The starting design was a 118-residue nanobody (VHH) directed against a PIN domain-containing protein from Clostridium. All structures and binding outcomes described here were computed, and none was tested by experiment. Residues are numbered sequentially along each chain, without an antibody numbering scheme.

Target sequence: MTYNGKYDCLILDADIYYKLVQFEDINAFVKIIDNITDKAYIHEYVYKEEILTKREQLEQLIAVKKLEILYPRNILDKIGYSVYKDSFKILCEEYIGLENLCKRHGHLGEVYSLAIAKALSITIFMSDEGGLKPIIKRLLNTGINDINMFRLKNIIHWIRHNPECDITRREAKKIFCYTCSKGNIKNRKRCFDDIWKI

Starting nanobody: QVQLVESGGGLVQPGGSLRLSCVDSRSIDDILVENWYRQAPGKERELVAALLFSGRAAYADSVKGRFTISRDNAKNTVYLQMRDLKPEDTAVYYCNLLLFGGPGNGPWGQGTQVTVSS

This is the structural model for those sequences.
């Protein structure tokens, strides 16, 4: 993985979306994502079932083609769909667990996103879910077109070293700390300061 | 979006049986999870039974041993067989599904009413 150029594409989760549009417009999303990748995707499930607020901003991003929805039944041929389902089944059995699948646990968007990323050879999953990297390595990566996480700390580091994106330190801190619980906010702010120093 | 049609409800005495049906218009095997939910008046909708792509079933504690979920692939129909019905099983029953491809059904439908009364 290299941070020196733009990625061809990436897929992102709902949490990253909410953090980047918290400012009630799409400016931060465009400034950051446009400098990281040529194309940004979300899975149909994330679009329909996980991004339930800030829908005006979502539709704006789609209209200007800065965010595109992946509809698995439309984008995948028969072979690709088989890969998608196999990857999905492995993640259901080994990561999310059958009980959590039945209750539609919050990790379901990650499973949908990783499965379609595998089928389409999308190598960047932008998500801040802790602990997911070893799951991806163990269950999905084969050494070819491996999926790598681009976490929130990676986004902050990118902003710090790419001033042309025009995101201030104050804005970056708000992105990093968005919806942090009161009990964790002090530690989250310190973690941001540590990342920003590098 | 898939349209699901629930049927088979009715009025039954305590200890009686009913079989609910849910017809799925989709012809391909894209189903990840099929669920039955119920909602009694003034209560939140609750999961009753689930049938996974693997064939495993899961049940709410209140219905274990009395309800059985199953699927007939030839008819694209999911069944909820309810036995030993009790007054507390009175509710509107809804089916719902999750697909490998994404969301399965649109807004909740009317469901099918089950009333258990003397």
């Amino acid at each position: 993985m290299t941070y020196n150029g733009k990625y061809d594409c990436l897929i992102l989760d709902a949490d990253i979306y909410y953090k980047l549009v918290q400012f009630e417009d799409i400016n931060a999303f465009v400034k950051i994502i446009d400098n990281i990748t040529d194309k940004a995707y979300i899975h149909e499930y994330v679009y329909k079932e996980e991004i339930l607020t800030k829908r005006e901003q979502l539709e704006q991003l789609i209209a200007v083609k800065k965010l595109e929805i992946l509809y698995p039944r439309n984008i995948l041929d028969k072979i690709g769909y088989s890969v998608y389902k196999d990857s999905f089944k492995i993640l259901c059995e080994e990561y999310i667990g059958l009980e959590n699948l039945c209750k539609r646990h919050g990790h379901l968007g990650e499973v949908y996103s990783l499965a379609i990323a595998k089928a389409l050879s999308i190598t960047i999953f932008m998500s801040d879910e802790g602990g997911l990297k070893p799951i991806i390595k163990r269950l999905l990566n084969t050494g070819i077109n491996d999926i790598n996480m681009f976490r929130l700390k990676n986004i902050i580091h990118w902003i710090r070293h790419n001033p042309e994106c025009d995101i201030t330190r104050r804005e970056a801190k708000k992105i990093f700390c968005y919806t942090c619980s009161k009990g964790n906010i002090k530690n989250r702010k310190r973690c941001f300061d540590d990342i920003w120093k590098i | 979006q898939v349209q699901l049609v629930e049927s088979g409800g009715g009025l039954v005495q305590p200890g009686g049986s009913l079989r609910l049906s849910c017809v799925d218009s989709r012809s391909i095997d894209d189903i990840l999870v099929e669920n039955w939910y119920r909602q009694a008046p003034g209560k939140e909708r609750e999961l009753v039974a689930a049938l996974l792509f693997s064939g495993r079933a899961a049940y709410a504690d209140s219905v274990k041993g009395r309800f059985t979920i199953s699927r007939d692939n030839a008819k694209n129909t999911v069944y909820l067989q309810m036995r030993d019905l009790k007054p507390e099983d009175t509710a509107v029953y809804y089916c719902n599904l999750l697909l490998f491809g994404g969301p399965g059904n649109g807004p909740w439908g009317q469901g099918t009413q089950v009333t258990v009364s003397s």

The nanobody sat on a largely helical surface. In its CDR1, Asp30 formed a salt bridge with target Arg73 and a hydrogen bond with target Tyr81, while Leu32 and Val33 rested on target Phe88 and Leu101, respectively. In CDR2, Leu52 and Arg56 lay against target Leu98, and Phe53 against target Lys89. CDR3 placed Phe100 on target Lys85, Phe88 and Lys89, and Pro103 on target Glu44, Tyr45, Lys48 and Glu49. Each mutant was built on, and compared with, the best design so far, termed the parent sequence.

## Mutant 1

Leu32→Val/Leu98→Asn/Phe100→Asp/Gly101→Phe likely made a far poorer binder than the parent sequence. No reliable pose was obtained, so the new contacts are unknown. Binder Leu32 and Phe100 had both packed against target Phe88, and burying a carboxylate in place of the Phe100 ring would plausibly be costly, although no single mutation could be blamed.

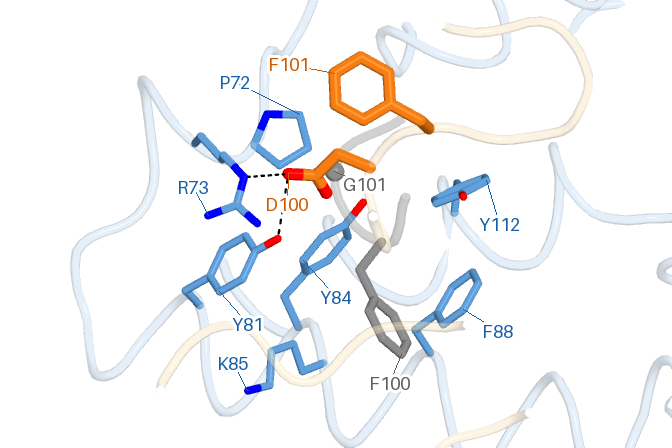
Phe100→Asp/Gly101→Phe near target Tyr81, Tyr84 and Phe88, with old side chains in gray, new ones in orange and target residues in blue. Throughout, dashed lines are the polar contacts of just the one model drawn; the description keeps to bonds found in a majority of the models.

## Mutant 2

With Val33→Ile/Gly102→Pro, the nanobody was expected to bind less tightly. Ile33 extended the valine's contact with target Leu101 to Leu98 and Cys102, while binder position 102 exchanged a glancing contact with target Tyr112 for one with Glu44. These contacts do not explain the decline, though proline may have restricted a CDR3 backbone that glycine had left flexible.

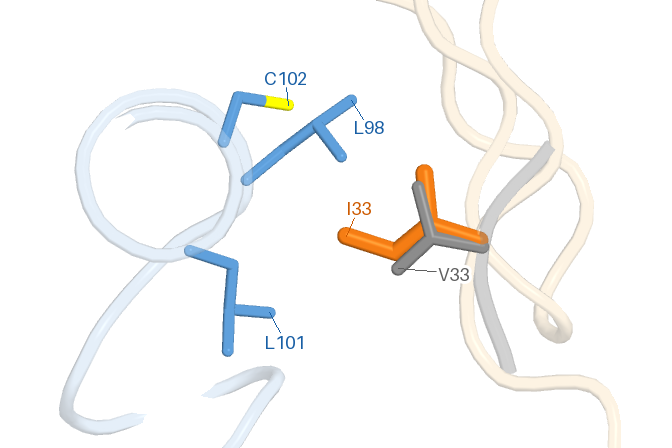
Val33→Ile beside target Leu98, Leu101 and Cys102, with the old binder laid onto the new pose.

## Mutant 3

Asp30→Tyr/Leu97→Lys/Gly101→Gln/Gly102→Asn was predicted to be strongly affinity-lowering. The complex could not be modelled with confidence. Tyrosine lacks the charge with which Asp30 had paired with target Arg73, and replacing both glycines may have disturbed CDR3, where Gly101 had made a backbone hydrogen bond to target Tyr81. Binder Leu97 had made no consistent contact.

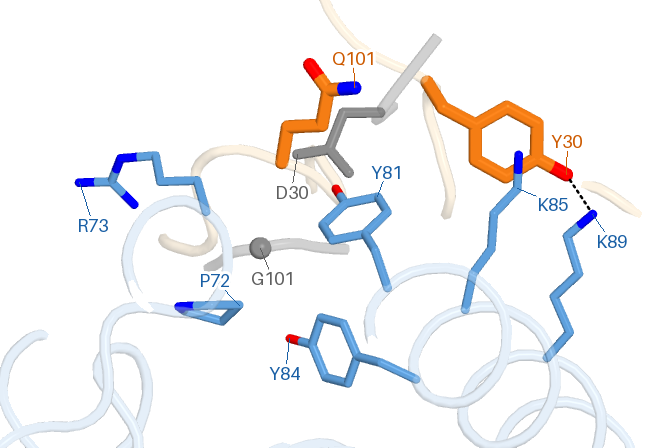
Gly101→Gln and Asp30→Tyr near target Arg73, Tyr81 and Lys85.

## Mutant 4

Asp30→Asn/Phe100→Val was flagged as probably much looser than the parent sequence. Neutral Asn30 lost the salt bridge to target Arg73 and only grazed Tyr81. Val100 still met target Lys85, Phe88 and Lys89, but without the backbone hydrogen bond to Tyr84. The lost charge and smaller hydrophobic surface apparently outweighed gains elsewhere, including binder Leu32 packing on target Cys92.

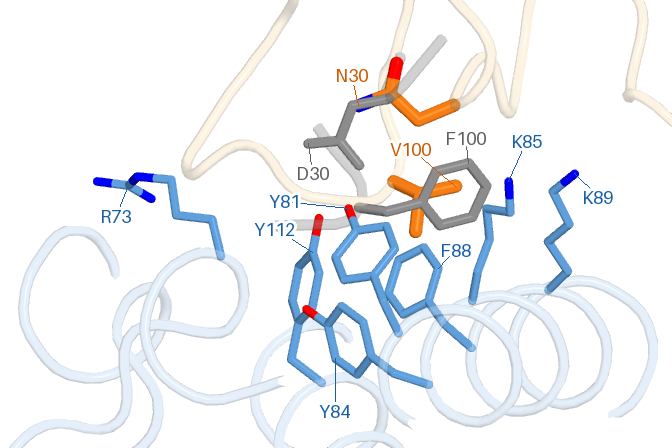
Phe100→Val and Asp30→Asn with target Arg73, Tyr81, Lys85 and Phe88.

## Mutant 5

Leu32→Val/Leu98→Phe likely gave a much weaker binder than the parent sequence. Val32 kept its contact with target Phe88. Binder Leu98 had lain loosely beside target Leu101, Leu108 and Tyr112, whereas the new phenylalanine packed against target Tyr45. The ring may have been poorly accommodated in this pose, but the contacts do not account for so large a loss.

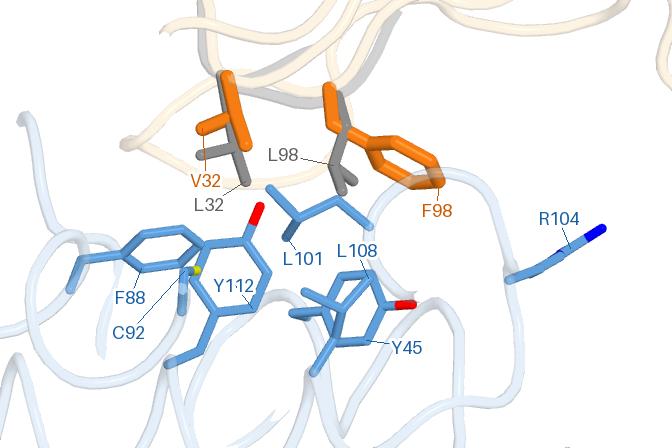
Leu98→Phe and Leu32→Val with target Tyr45, Phe88, Leu101 and Leu108.

## Mutant 6

With Gly101→Met/Pro103→Tyr, the nanobody was expected to bind more tightly. Glycine had offered only a backbone hydrogen bond to target Tyr81. Met101 instead packed against target Pro72, Arg73, Tyr84 and Tyr112, and its backbone bonded to Tyr112. Tyr103 kept the proline's contacts with target Glu44, Tyr45 and Glu49 and added His43 and Tyr112.

A flexible hydrophobic chain and an aromatic ring both suit such a tyrosine-rich surface, and together they seem to have outweighed the loss of the salt bridge between binder Asp30 and target Arg73. This mutant became the parent sequence.

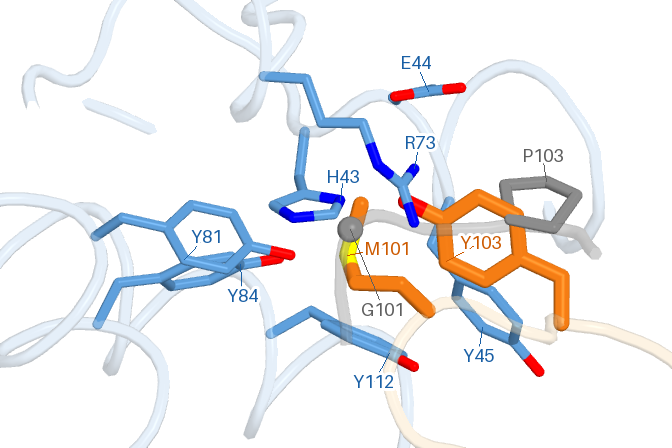
Pro103→Tyr and Gly101→Met with target His43, Tyr45, Tyr84 and Tyr112.

## Mutant 7

Ala58→Trp/Leu98→Phe was predicted to be affinity-preserving. In CDR2, Trp58 reached beyond target Leu98 to Glu99 and Lys103, and in CDR3, Phe98 reached beyond target Leu101 to Arg104 and Leu108. Binder Val33 and Ala50, however, lost contact with target Leu98, suggesting that the larger rings redistributed packing without improving it. Neither mutation was carried forward at this step.

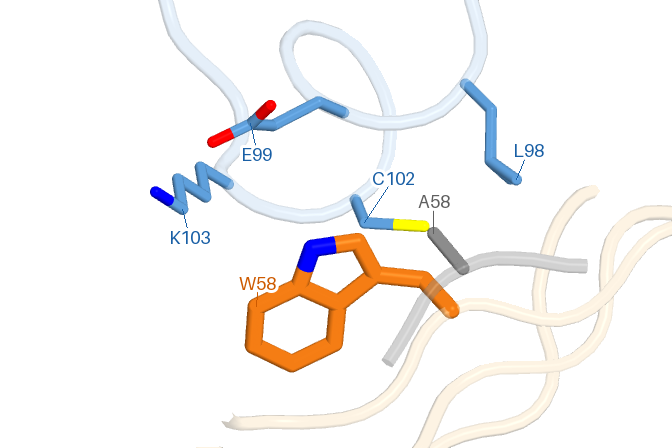
Ala58→Trp beside target Leu98, Glu99 and Lys103.

## Mutant 8

Leu51→Tyr/Ser54→Asp was flagged as probably looser than the parent sequence. Binder position 51 made no lasting contact with either side chain. Ser54 had hydrogen-bonded to target Glu93, and Asp54, although it packed on target Leu98, brought a negative charge close to that glutamate. Repulsion in place of a hydrogen bond is the likeliest explanation.

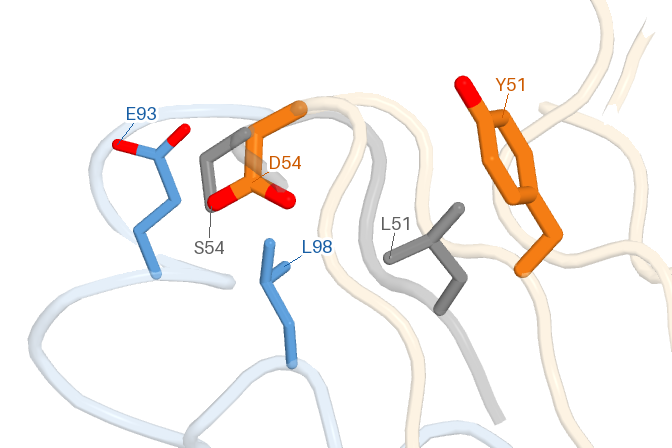
Ser54→Asp and Leu51→Tyr with target Glu93 and Leu98.

## Mutant 9

Leu52→His/Phe53→Glu likely produced a far poorer binder than the parent sequence. His52 retained the leucine's contacts with target Glu93 and Leu98, and Glu53 added a salt bridge while still packing against target Lys89. The contacts therefore concealed the loss. An exposed ion pair may have been poor compensation for an aromatic face, or the histidine may have fitted badly.

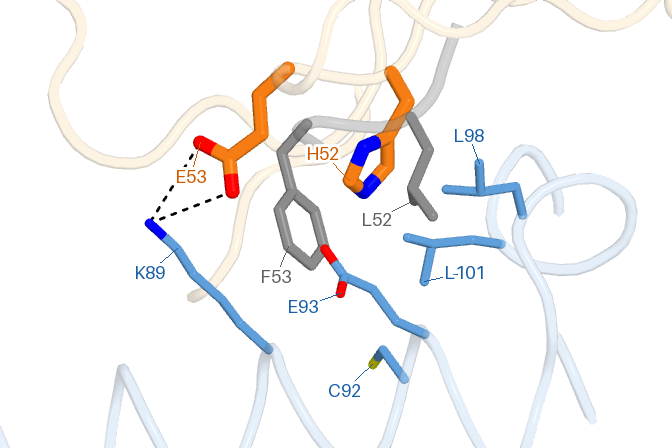
Leu52→His and Phe53→Glu with target Lys89, Glu93 and Leu98.

## Mutant 10

With Phe53→Trp/Met101→Gly, the nanobody was expected to bind less tightly. Trp53 stayed on target Lys89 and also reached Cys92. Gly101 preserved the backbone hydrogen bond to target Tyr112 but gave up all of the methionine's packing. That emptied site probably contributed, and a new backbone bond from binder Gly104 to target Glu49 did not make up the difference.

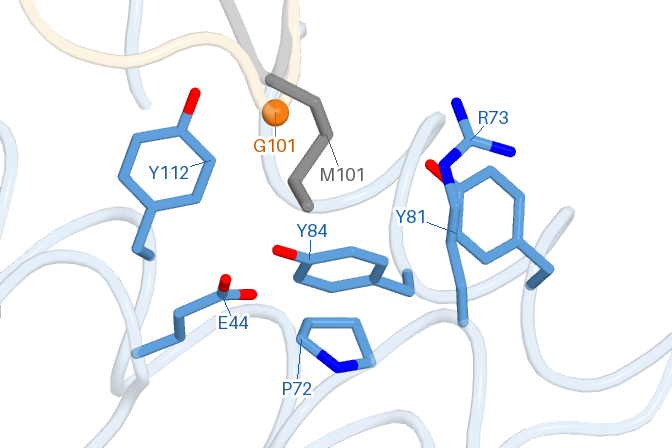
Met101→Gly beside target Pro72, Arg73, Tyr84 and Tyr112.

## Mutant 11

Leu32→Tyr/Phe100→Tyr was predicted to be affinity-lowering. The pose shifted, and Tyr32 left the leucine's place on target Phe88 and Lys89, where binder Ile31 now packed. Phe100 had lain among target Tyr81, Tyr84, Lys85, Phe88 and Tyr112, whereas Tyr100 moved toward target Leu101 and Leu108. Binder Asp30 also lost the salt bridge it had by then formed with target Lys85. One or both tyrosines were presumably too large or polar for the earlier arrangement.

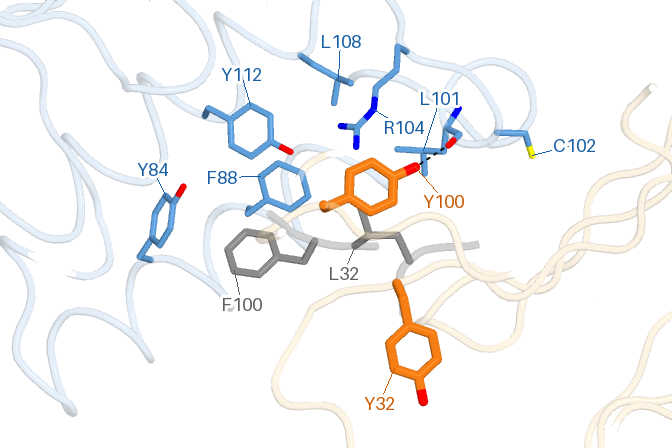
Phe100→Tyr and Leu32→Tyr with target Phe88, Leu101, Leu108 and Tyr112.

## Mutant 12

Phe53→Met/Ala58→Thr was flagged as probably far looser than the parent sequence. Thr58 touched target Leu98 as alanine had, but Met53 failed to hold the contact with target Lys89, and binder Met101 came away from target Tyr112. A flat ring may cover the lysine's aliphatic stem better than a flexible chain does.

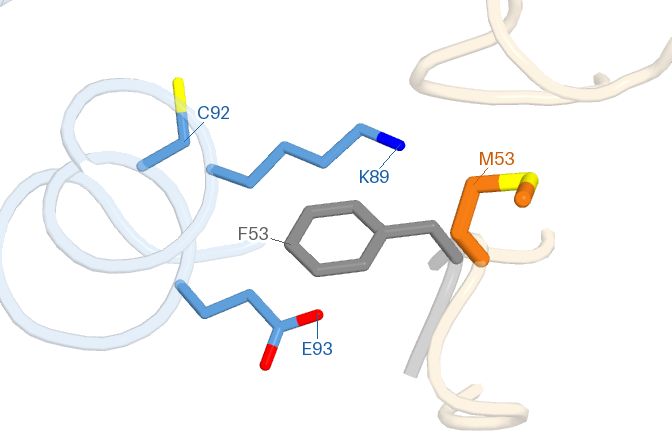
Phe53→Met near target Lys89, Cys92 and Glu93.

## Mutant 13

Asp30→Pro/Leu52→Arg likely yielded a much poorer binder than the parent sequence. No dependable binding mode emerged. Proline removed the carboxylate paired with target Lys85 and may have distorted CDR1. Arginine could in principle pair with target Glu93, but may have been too long for the space Leu52 had occupied between that residue and target Leu98.

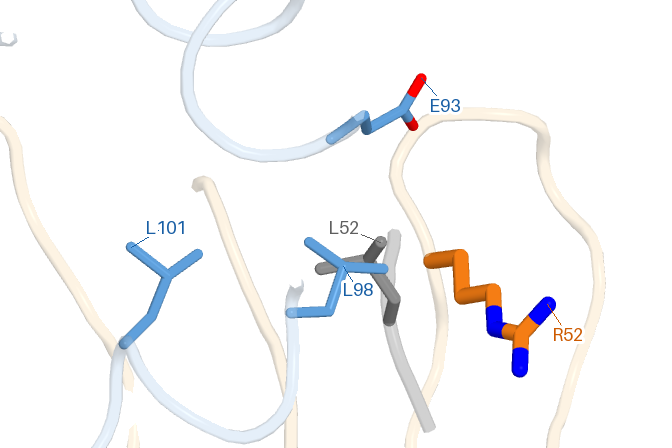
Leu52→Arg near target Glu93, Leu98 and Leu101.

## Mutant 14

With Leu32→Val/Leu52→Ser/Ala58→Trp/Gly106→Asn, the nanobody was expected to bind more tightly. Val32 stayed on target Phe88 and exchanged Lys89 for Cys92. Ser52 hydrogen-bonded to target Glu93, against which leucine had merely packed, and remained on target Leu98. Trp58 lay on target Leu98 and Glu99 and hydrogen-bonded to the latter, while binder position 106 stayed off the interface.

The smaller residues may have let the loops settle closer, since binder Phe53 also reached target Glu93 and framework Tyr37 bonded to the backbone of target Cys102. Credit could not be divided among the mutations, and all four passed into the new parent sequence.

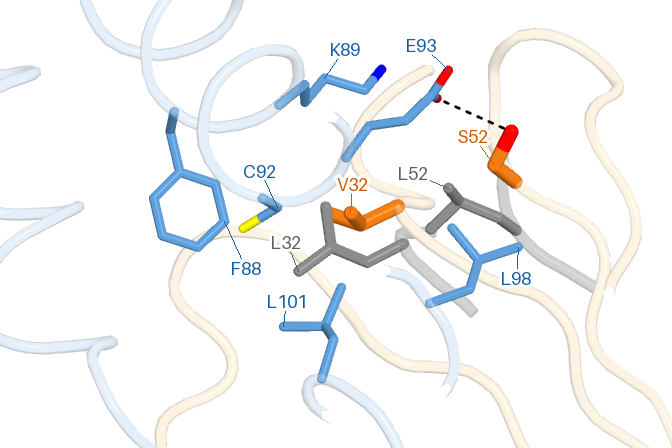
Leu32→Val and Leu52→Ser with target Phe88, Cys92, Glu93 and Leu98.

## Mutant 15

Val33→Tyr/Arg56→Ile/Leu99→Val/Tyr103→Thr was predicted to be strongly affinity-lowering. Ile56 could not reproduce the arginine's salt bridges with target Glu93 and Glu94, and Thr103 lost the tyrosine's hold on target Glu44, Tyr45 and Tyr112. These losses probably dominated. Tyr33 spread from target Cys102 onto Leu98 and Leu101, and Val99, like the leucine before it, only brushed target Tyr112.

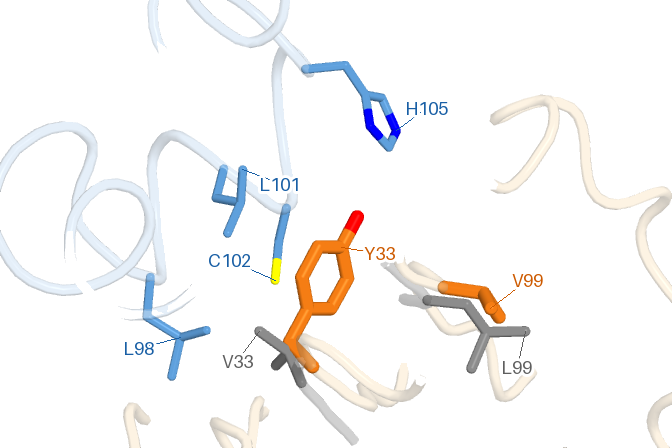
Val33→Tyr and Leu99→Val with target Leu98, Leu101, Cys102 and His105.

## Mutant 16

Val33→Ala/Trp58→Ala/Leu98→Phe/Met101→Gly was flagged as probably indistinguishable from the parent sequence. Ala33 withdrew from target Cys102, Ala58 lost target Glu99, and Gly101 kept only its backbone bond to target Tyr112. Binder Phe98, however, extended the leucine's contact with target Leu101 to Phe88 and Leu108. The ring, perhaps given room by the smaller residue 33, may have offset the three truncations. The parent sequence was retained.

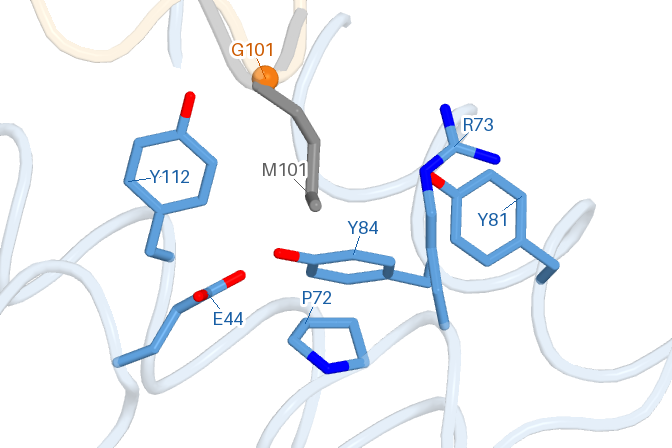
Met101→Gly beside target Pro72, Arg73, Tyr84 and Tyr112.

## Mutant 17

Val33→Ser/Leu98→Phe likely made a better binder than the parent sequence. Ser33 gave up the valine's contact with target Cys102 and only skimmed target Leu98 and Leu101. Binder Phe98 packed against target Phe88, Leu101, Cys102 and Leu108, where leucine had reached Leu101 alone. In the framework, Tyr37 and Leu47 left target Cys102, and Leu47 moved onto target Glu99.

Phe98 had brought no predicted gain in mutants 5 and 7, both of which retained Val33, so the ring may need a small neighbour to fill this hydrophobic patch. Unlike mutant 16, this one also kept Trp58 and Met101. Both mutations were adopted.

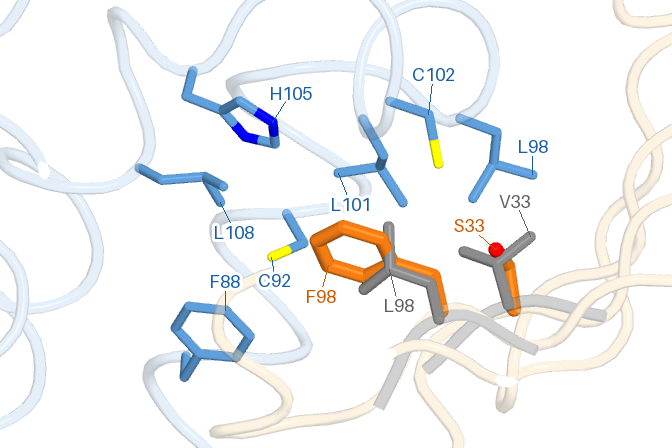
Leu98→Phe and Val33→Ser with target Phe88, Leu101, Cys102 and Leu108.

## The final design and the target's preferences

Mutant 17 was the best design overall, with a confidently modelled interface and much stronger predicted binding than the starting nanobody. It carried Leu32→Val/Val33→Ser/Leu52→Ser/Ala58→Trp/Leu98→Phe/Gly101→Met/Pro103→Tyr/Gly106→Asn.

Final nanobody: QVQLVESGGGLVQPGGSLRLSCVDSRSIDDIVSENWYRQAPGKERELVAALSFSGRAWYADSVKGRFTISRDNAKNTVYLQMRDLKPEDTAVYYCNLFLFMGYGNNPWGQGTQVTVSS

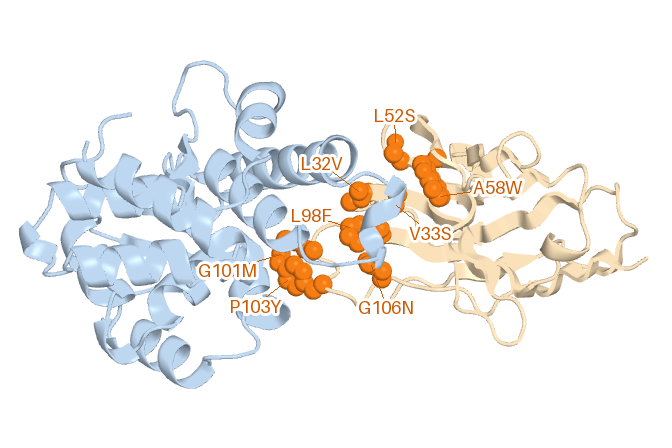
The final complex, with the target in pale blue, the binder in pale orange and side chains that differ from the start as orange spheres.

Because every mutant combined mutations, the preferences at individual positions remain inferences. The predictions favored a hydrophobic and aromatic CDR3: Phe98 on the patch around target Leu101, Phe100 among target Tyr81, Tyr84 and Phe88, Met101 against target Pro72 and Arg73, and Tyr103 on target Glu44, Tyr45 and Tyr112. In CDR1 they favored an acidic residue at 30, pairing with target Lys85, and compact residues at 32 and 33. In CDR2 they favored serines at 52 and 54 and Arg56 facing target Glu93, with Phe53 on target Lys89 and Trp58 over target Leu98 and Glu99.

The predictions argued against negative charge near target Glu93, large side chains at binder positions 32 and 33, basic ones at 52, and giving up Asp30, Phe53 or Phe100. Additional contacts alone were a poor guide: the designs predicted to bind best paired large side chains on the target's hydrophobic patches with neighbours small enough to accommodate them.